A nanobody against a DUF1330 domain-containing protein

The surface we are looking at belongs to a DUF1330 domain-containing protein from Bacteroidota. Our nanobody covers a helical patch rich in charged side chains and a neighboring strand, which pairs backbone to backbone with CDR3. Every structure and binding outcome here is computed, and none comes from a measurement.

Here is the target: MLYYTQVVFVKQGQEDAFHAFEDQVLPLLQQYRGELIYRVRPAESSVITTTMGLPYEIHLVTFPTRADFEAYRDDPQRRQYMGLKDQSIERVILIEGTAL

And here is the starting binder: EVQLVESGGGVVQPGGSLRLSCAASGFTLSKDYMYWYRQAAGIERELIASISSAGVLYYVKSVKGRFTISRDNSENTMYLQMNSLRAEDTGLYYCAKERIKTYGGGLIEVYFGKYWGQGTLVTVSS

Here is the predicted structure of the unmutated complex.
């Protein structure tokens, strides 16, 4: 079981495009045995310390294997929404981990 | 240093064909997700085709069946074969790859958007 933490930074003024992207791509996780465990949109006041700027959303997602994750990223339905990703996302930090 | 150089644009009549090339340097093209974008005058760049490292293809509906993306890994080059060209296909064509830095032995990836080429102009006119 692999655990993926994503810290997402959204371009100023493009939050609606990011939400549209999420609405289309997050439901596709299940087709690749992916599971969205945790999704938070922190208020600015909730960010106590950062050296990376203010995140817009933080996700924890699981996949049984790296191949499942890669197949999700390659999914053609997901790819048709790349315009929304390009418009909205400034930066993403992706961390791959395993349970201790 | 990552570089992408598009070529093969030109003037063509409706119904004609062109083949675009994207020569890559500073990375191995076959190990990356590669993209073709198009920008018409006064409009944002739009994704028109992509090919994954595993060879999974994507085309937008307006070009599907007319355009073919391919790559030659020995030349580190991606191609876009454009057939049955229409006036609406006129624009500046860019290739792109994701701009990613890795840390922690590859366990941490940071996506910073895309690297872009300079573009190659395609004009479809009678």
């Amino acid at each position: 079981m692999l655990y993926y933490t994503q810290v997402v930074f959204v371009k100023q003024g493009q939050e609606d495009a990011f939400h549209a992207f999420e609405d289309q791509v997050l439901p596709l996780l299940q087709q690749y045995r992916g599971e969205l465990i945790y999704r938070v949109r922190p208020a600015e006041s909730s960010v106590i310390t950062t050296t990376m700027g203010l995140p817009y959303e933080i996700h924890l997602v699981t996949f049984p294997t790296r191949a499942d994750f890669e197949a999700y990223r390659d999914d053609p339905q997901r790819r048709q929404y790349m315009g929304l990703k390009d418009q909205s996302i400034e930066r993403v930090i992706l961390i791959e981990g395993t349970a201790l | 240093e990552v570089q992408l150089v598009e070529s093969g644009g030109g003037v063509v009549q409706p119904g004609g064909s062109l083949r675009l090339s994207c020569a890559a340097s500073g990375f191995t093209l076959s190990k990356d997700y590669m993209y073709w974008y198009r920008q018409a005058a006064g409009i944002e760049r739009e994704l028109i085709a992509s090919i994954s490292s595993a060879g999974v293809l994507y085309y937008v509906k307006s070009v599907k069946g007319r355009f073919t993306i391919s790559r030659d890994n020995s030349e580190n080059t991606m191609y876009l074969q454009m057939n049955s060209l229409r006036a609406e296909d006129t624009g500046l064509y860019y290739c792109a790859k994701e701009r990613i830095k890795t840390y922690g032995g590859g366990l941490i990836e940071v996506y910073f958007g895309k690297y872009w080429g300079q573009g190659t102009l395609v004009t479809v006119s009678s």

Numbering runs sequentially along each chain, without an antibody scheme. Each mutant is built on and compared with the best design so far, which we call the reference.

We begin with Y58I in CDR2, where the tyrosine rests on the target's Pro76, Arg79 and Gln80. With this change, the binder is predicted to bind less strongly. Isoleucine gains target Asp74 but loses Gln80, suggesting that a broad ring covers this helix better.

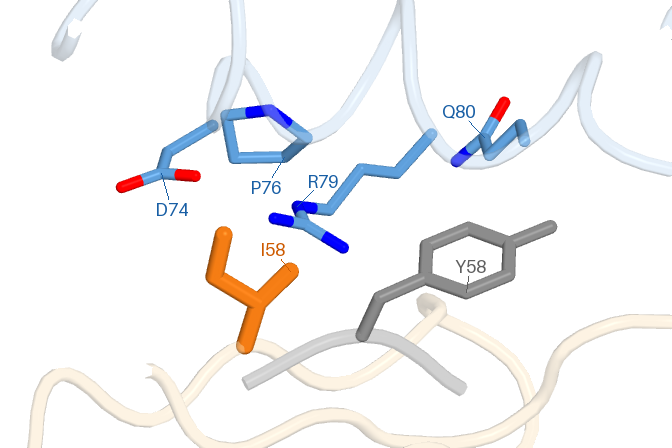
Y58I, with the old side chain gray, the new one orange, and target Asp74, Pro76, Arg79 and Gln80 blue. Throughout, dashed lines are the polar contacts of just the one model drawn; the text goes by what most predictions agree on, which may be fewer bonds.

In S50L+E109D, the CDR2 serine grazes target Arg79, and the CDR3 glutamate pairs its backbone with target Leu94. This mutant is likely to bind far less avidly than the reference. No reliable pose emerges, so contacts cannot tell us which change matters.

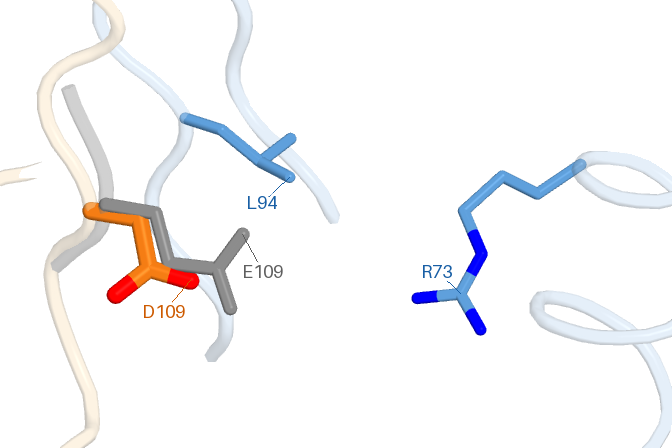
E109D beside target Arg73 and Leu94.

Y111L+K114Y alters CDR3. The tyrosine lies against target Lys85, Ile89 and Val92, pairing backbones with the last, while the lysine forms a salt bridge with target Asp86. Predicted recognition is far poorer. The model finds no dependable placement, though lost ring packing and lost charge pairing are both plausible causes.

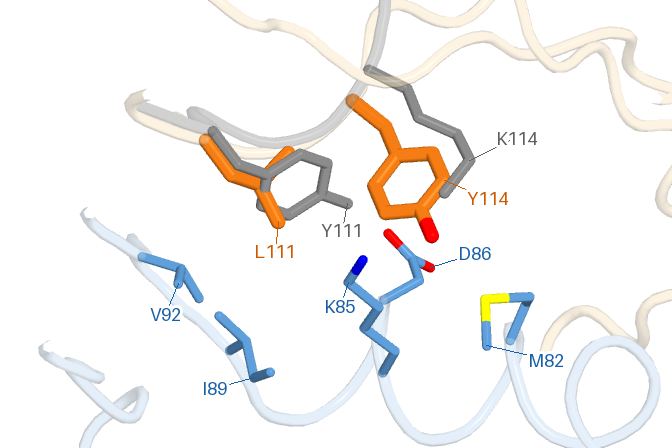
Y111L+K114Y among target Met82, Lys85, Asp86, Ile89 and Val92.

S52I+Y111R replaces that same tyrosine and a CDR2 serine that brushes target Asp74. Computed engagement is greatly reduced. The pose is uncertain, but arginine may be unwelcome beside the target's positive Lys85, or isoleucine may crowd the helix.

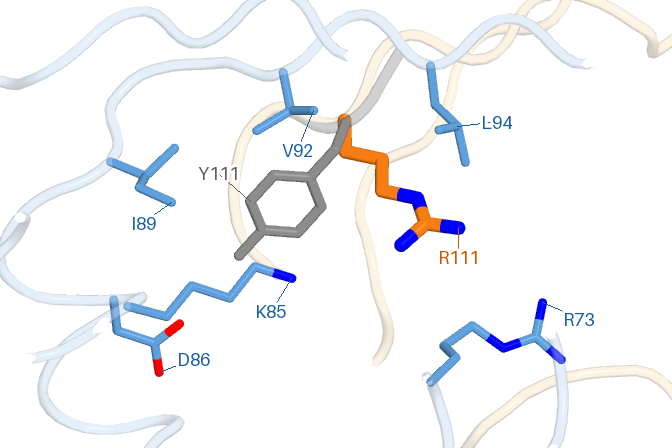
Y111R near target Arg73, Lys85, Ile89 and Val92.

K101E+F112S changes a CDR3 lysine with no lasting target contact and a phenylalanine that leans on target Arg91. Predicted affinity climbs, and this becomes the reference. The glutamate makes no steady contact either, and the serine only skims target Glu90 and Arg91, so the contacts leave the gain unexplained.

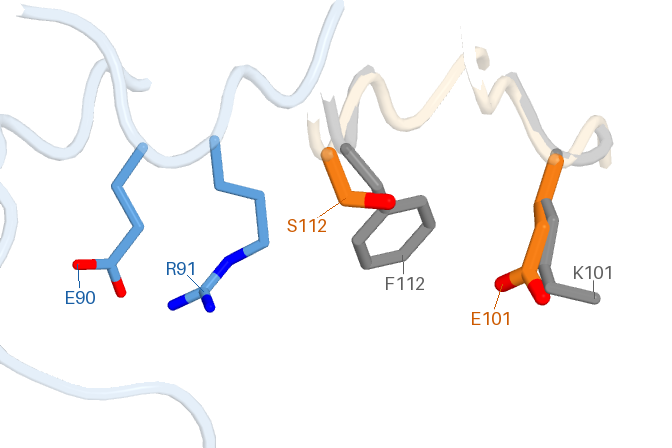
K101E+F112S with target Glu90 and Arg91.

Y111W enlarges the ring that sits on target Lys85, Ile89 and Val92. It has little effect on modelled binding and is not kept. Tryptophan packs against target Arg73 instead and retains the backbone bond, while binder Glu98 loses its salt bridge to Lys85. The gains and losses may cancel.

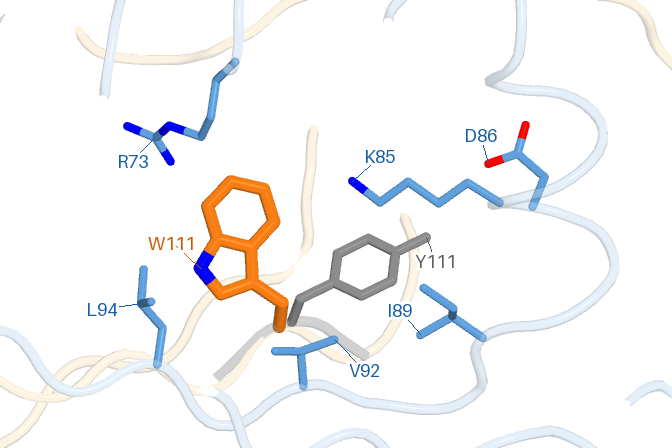
Y111W near target Arg73, Lys85, Ile89 and Val92.

L107M changes a CDR3 leucine that both packs and pairs backbones with target Glu96. We expect this mutant to bind about as strongly, and the reference stays. Methionine keeps only the backbone bond, suggesting that the packing contributes little.

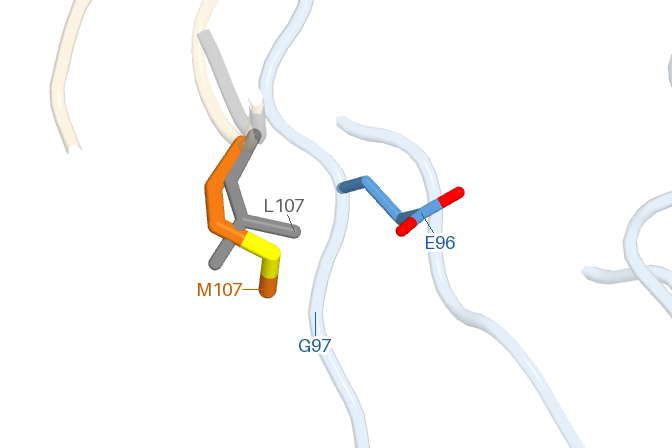
L107M beside target Glu96 and Gly97.

S50F+K114G replaces a serine now hydrogen-bonded to target Arg79 and the lysine paired with target Asp86. The mutant is likely to bind about as well as the reference, which stands. Phenylalanine lies on target Pro76 and Arg79, and glycine bonds to Asp86 through its backbone. These contacts may offset the lost salt bridge.

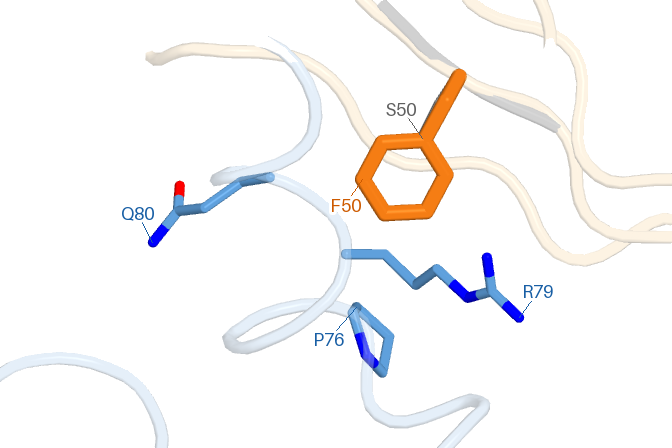
S50F near target Pro76, Arg79 and Gln80, with the old binder overlaid on the new pose.

S53P changes a CDR2 serine that makes no persistent target contact. Predicted recognition is better, and we carry the proline forward. It adds no steady contact, but proline restricts the backbone and may hold the loop in a useful shape.

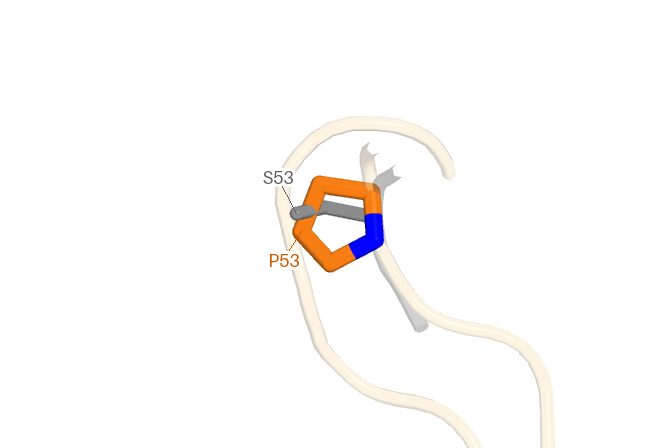
S53P, with no target residue close enough to draw.

In Y33I+E98Q, the CDR1 tyrosine covers target Asp74 and Arg79 and hydrogen-bonds to Asp74, while the CDR3 glutamate now just reaches target Lys85. Modelled engagement falls sharply. Isoleucine keeps only the Arg79 packing, and glutamine stays marginal. Losing either a hydroxyl or a negative charge could be costly on this charged surface.

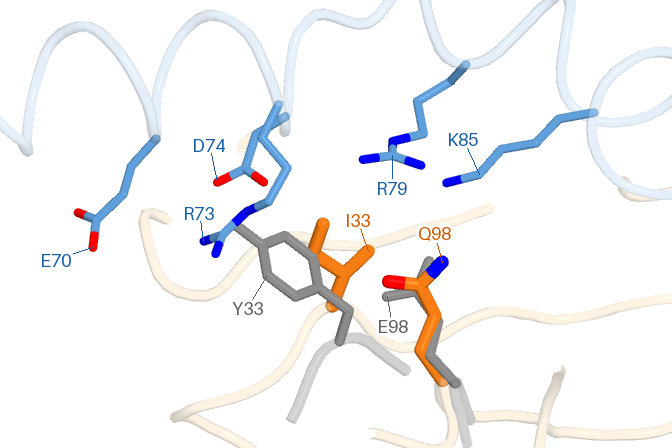
Y33I+E98Q with target Glu70, Arg73, Asp74, Arg79 and Lys85.

R99Y+Y111W changes a CDR3 arginine with no stable target partner, along with the tyrosine on target Lys85, Ile89 and Val92. Predicted affinity slips. Tryptophan again shifts to target Arg73, and binder Tyr33 loses its packing on target Asp74. Suspicion falls on R99Y or the combination, although tryptophan alone was tested on an earlier reference.

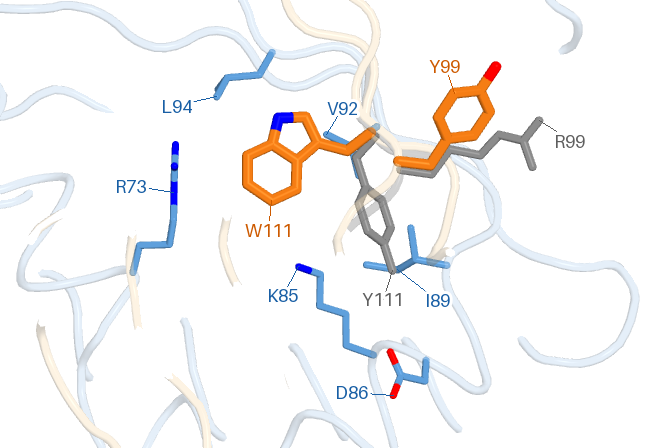
R99Y+Y111W with target Arg73, Lys85, Ile89 and Val92.

Y58Q+L107K replaces the tyrosine over target Pro76 and Arg79 and the leucine on target Glu96. Together they impair modelled binding. Glutamine bonds to the Pro76 backbone but leaves Arg79. Lysine forms a salt bridge with Glu96 yet approaches the target's positive Arg66. Lost packing or repulsion may outweigh the new bonds.

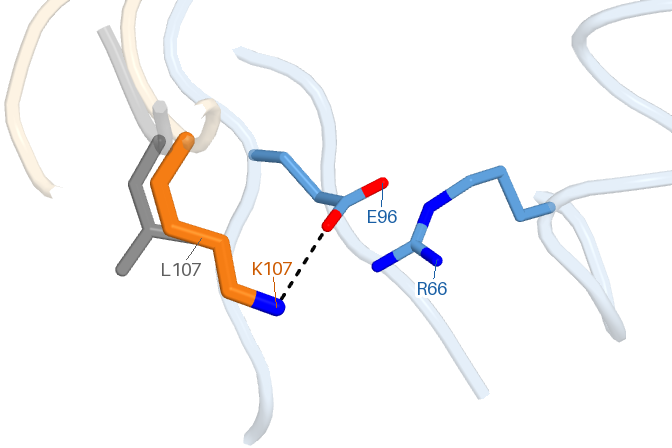
L107K with target Arg66 and Glu96.

Y58D+L107W changes those same two residues, starting from the same contacts. So changed, the binder is expected to bind less strongly. Aspartate hardly reaches target Pro76 and Arg79, and tryptophan retains just the backbone bond. Binder Tyr35 also loses its hydrogen bond to Arg79, pointing to a looser hold on the helix.

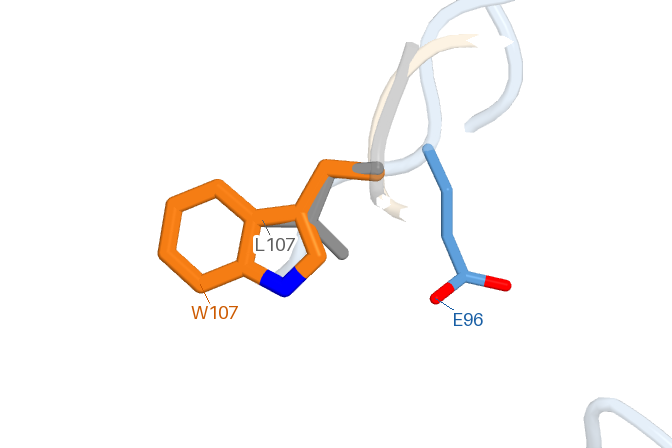
L107W beside target Glu96.

In Y33S+V110I, the tyrosine contacts target Asp74 and Arg79, and the CDR3 valine rests on target Arg91 and Ile93. This mutant is likely to bind far more avidly, and it becomes the reference. Serine hydrogen-bonds to Arg79, isoleucine keeps Arg91, and binder Ser52 settles against Asp74. A small hydroxyl side chain may let the helix sit closer, but we cannot separate the two changes.

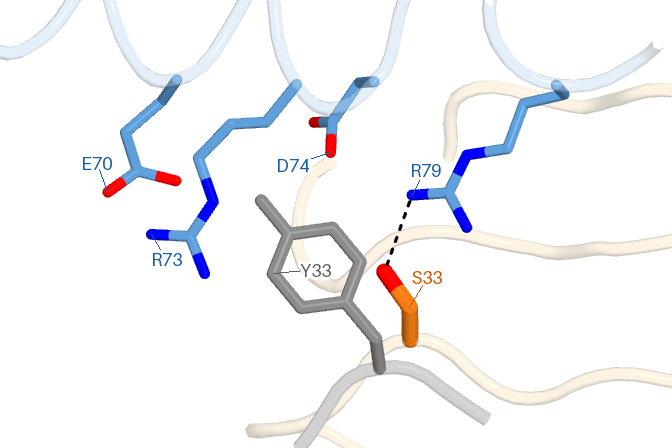
Y33S near target Glu70, Arg73, Asp74 and Arg79.

S50N+Y58H changes a serine in glancing contact with target Arg79 and the tyrosine spanning target Pro76, Arg79 and Gln80. Predicted recognition is much poorer. Asparagine hydrogen-bonds to Arg79, but histidine misses Pro76, and binder Ser52 and Val56 lose their packing on target Asp74. The added bonds apparently cannot replace that coverage.

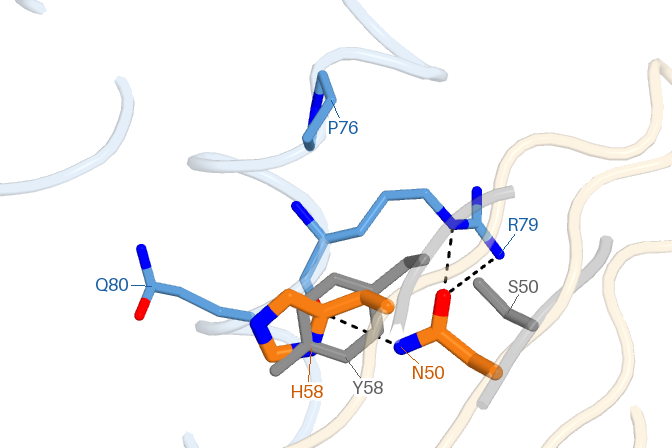
S50N+Y58H against target Pro76, Arg79 and Gln80.

Y58R+L107W replaces that tyrosine and the leucine on target Glu96. Computed engagement drops steeply. Tryptophan preserves the Glu96 contacts, but arginine gives up target Gln80, and CDR2 loses contacts with target Asp74. A positive charge beside target Arg79 may unsettle the patch.

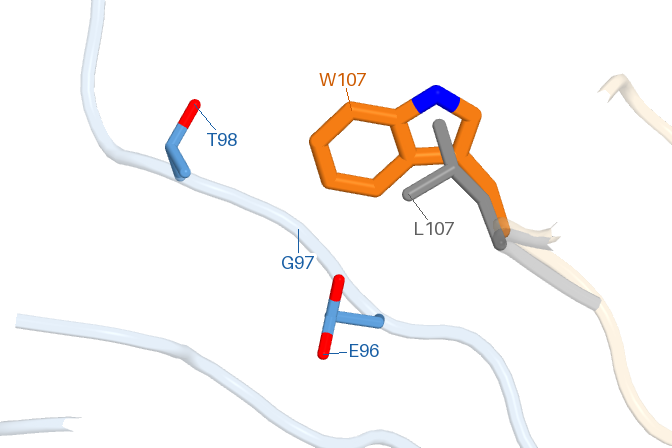
L107W alongside target Glu96, Gly97 and Thr98.

E109G+K114A removes a glutamate that now pairs with target Arg73 and lies on target Leu94, plus the lysine paired with target Asp86. Predicted affinity plunges. Both new residues hydrogen-bond through their backbones, but both salt bridges are gone. That loss is a likely cause, and glycine may also loosen the strand.

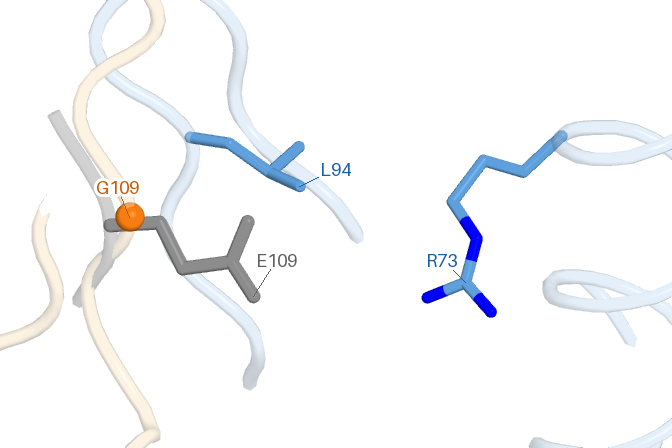
E109G beside target Arg73 and Leu94.

Y111W+G113A changes the tyrosine on target Lys85, Ile89 and Val92 and a CDR3 glycine at the fringe of target Glu90. The pair severely impairs modelled binding. Tryptophan turns to target Arg73, alanine adds no contact, and binder Tyr35 and Ser52 lose some helix packing. The loop may need glycine's flexibility, or this reference may tolerate tryptophan less well.

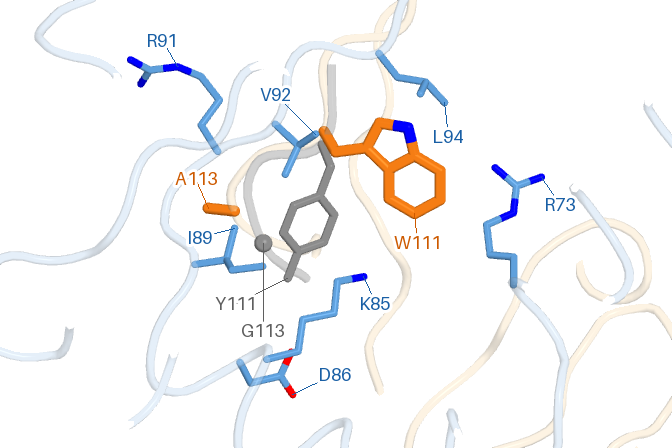
Y111W+G113A with target Arg73, Lys85, Ile89, Arg91 and Val92.

The best design therefore carries Y33S+S53P+K101E+V110I+F112S. It has a confidently modelled interface and is predicted to bind far better than the start.

Its sequence is: EVQLVESGGGVVQPGGSLRLSCAASGFTLSKDSMYWYRQAAGIERELIASISPAGVLYYVKSVKGRFTISRDNSENTMYLQMNSLRAEDTGLYYCAKERIETYGGGLIEIYSGKYWGQGTLVTVSS

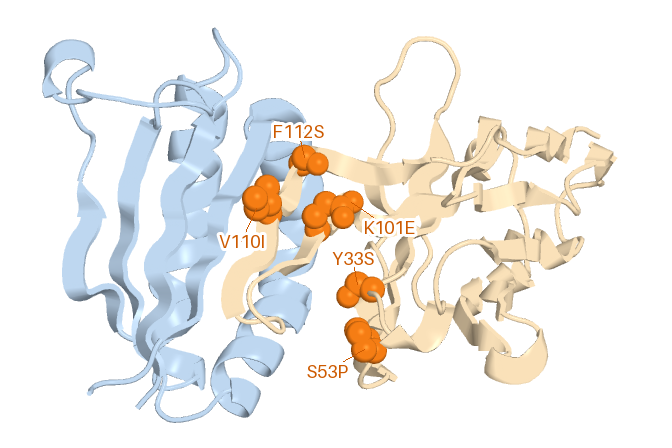
The whole complex, with the target pale blue, the binder pale orange, and side chains that differ from the start as orange spheres.

So what does this target want? Along its strand, the predictions favor backbone pairing through binder positions 107, 109 and 111, with Glu109 and Lys114 meeting target Arg73 and Asp86. Position 107 accepts leucine or methionine, and tyrosine is the safest choice at 111. Over the helical patch, they favor the broad ring of binder Tyr58, with the hydroxyls of binder Ser33 and Tyr35 on target Arg79 and that of binder Tyr37 on target Asp86. They also favor proline at binder position 53, while Ser33 with Ile110, and Glu101 with Ser112, are supported only as pairs.

The predictions argue against replacing binder Tyr58 and, from paired changes, against a nonaromatic residue at 111, tryptophan there alongside alanine at 113, or removing the charges at 109 and 114 together. A new hydrogen bond or salt bridge appears to be a poor trade when it costs coverage of the helix.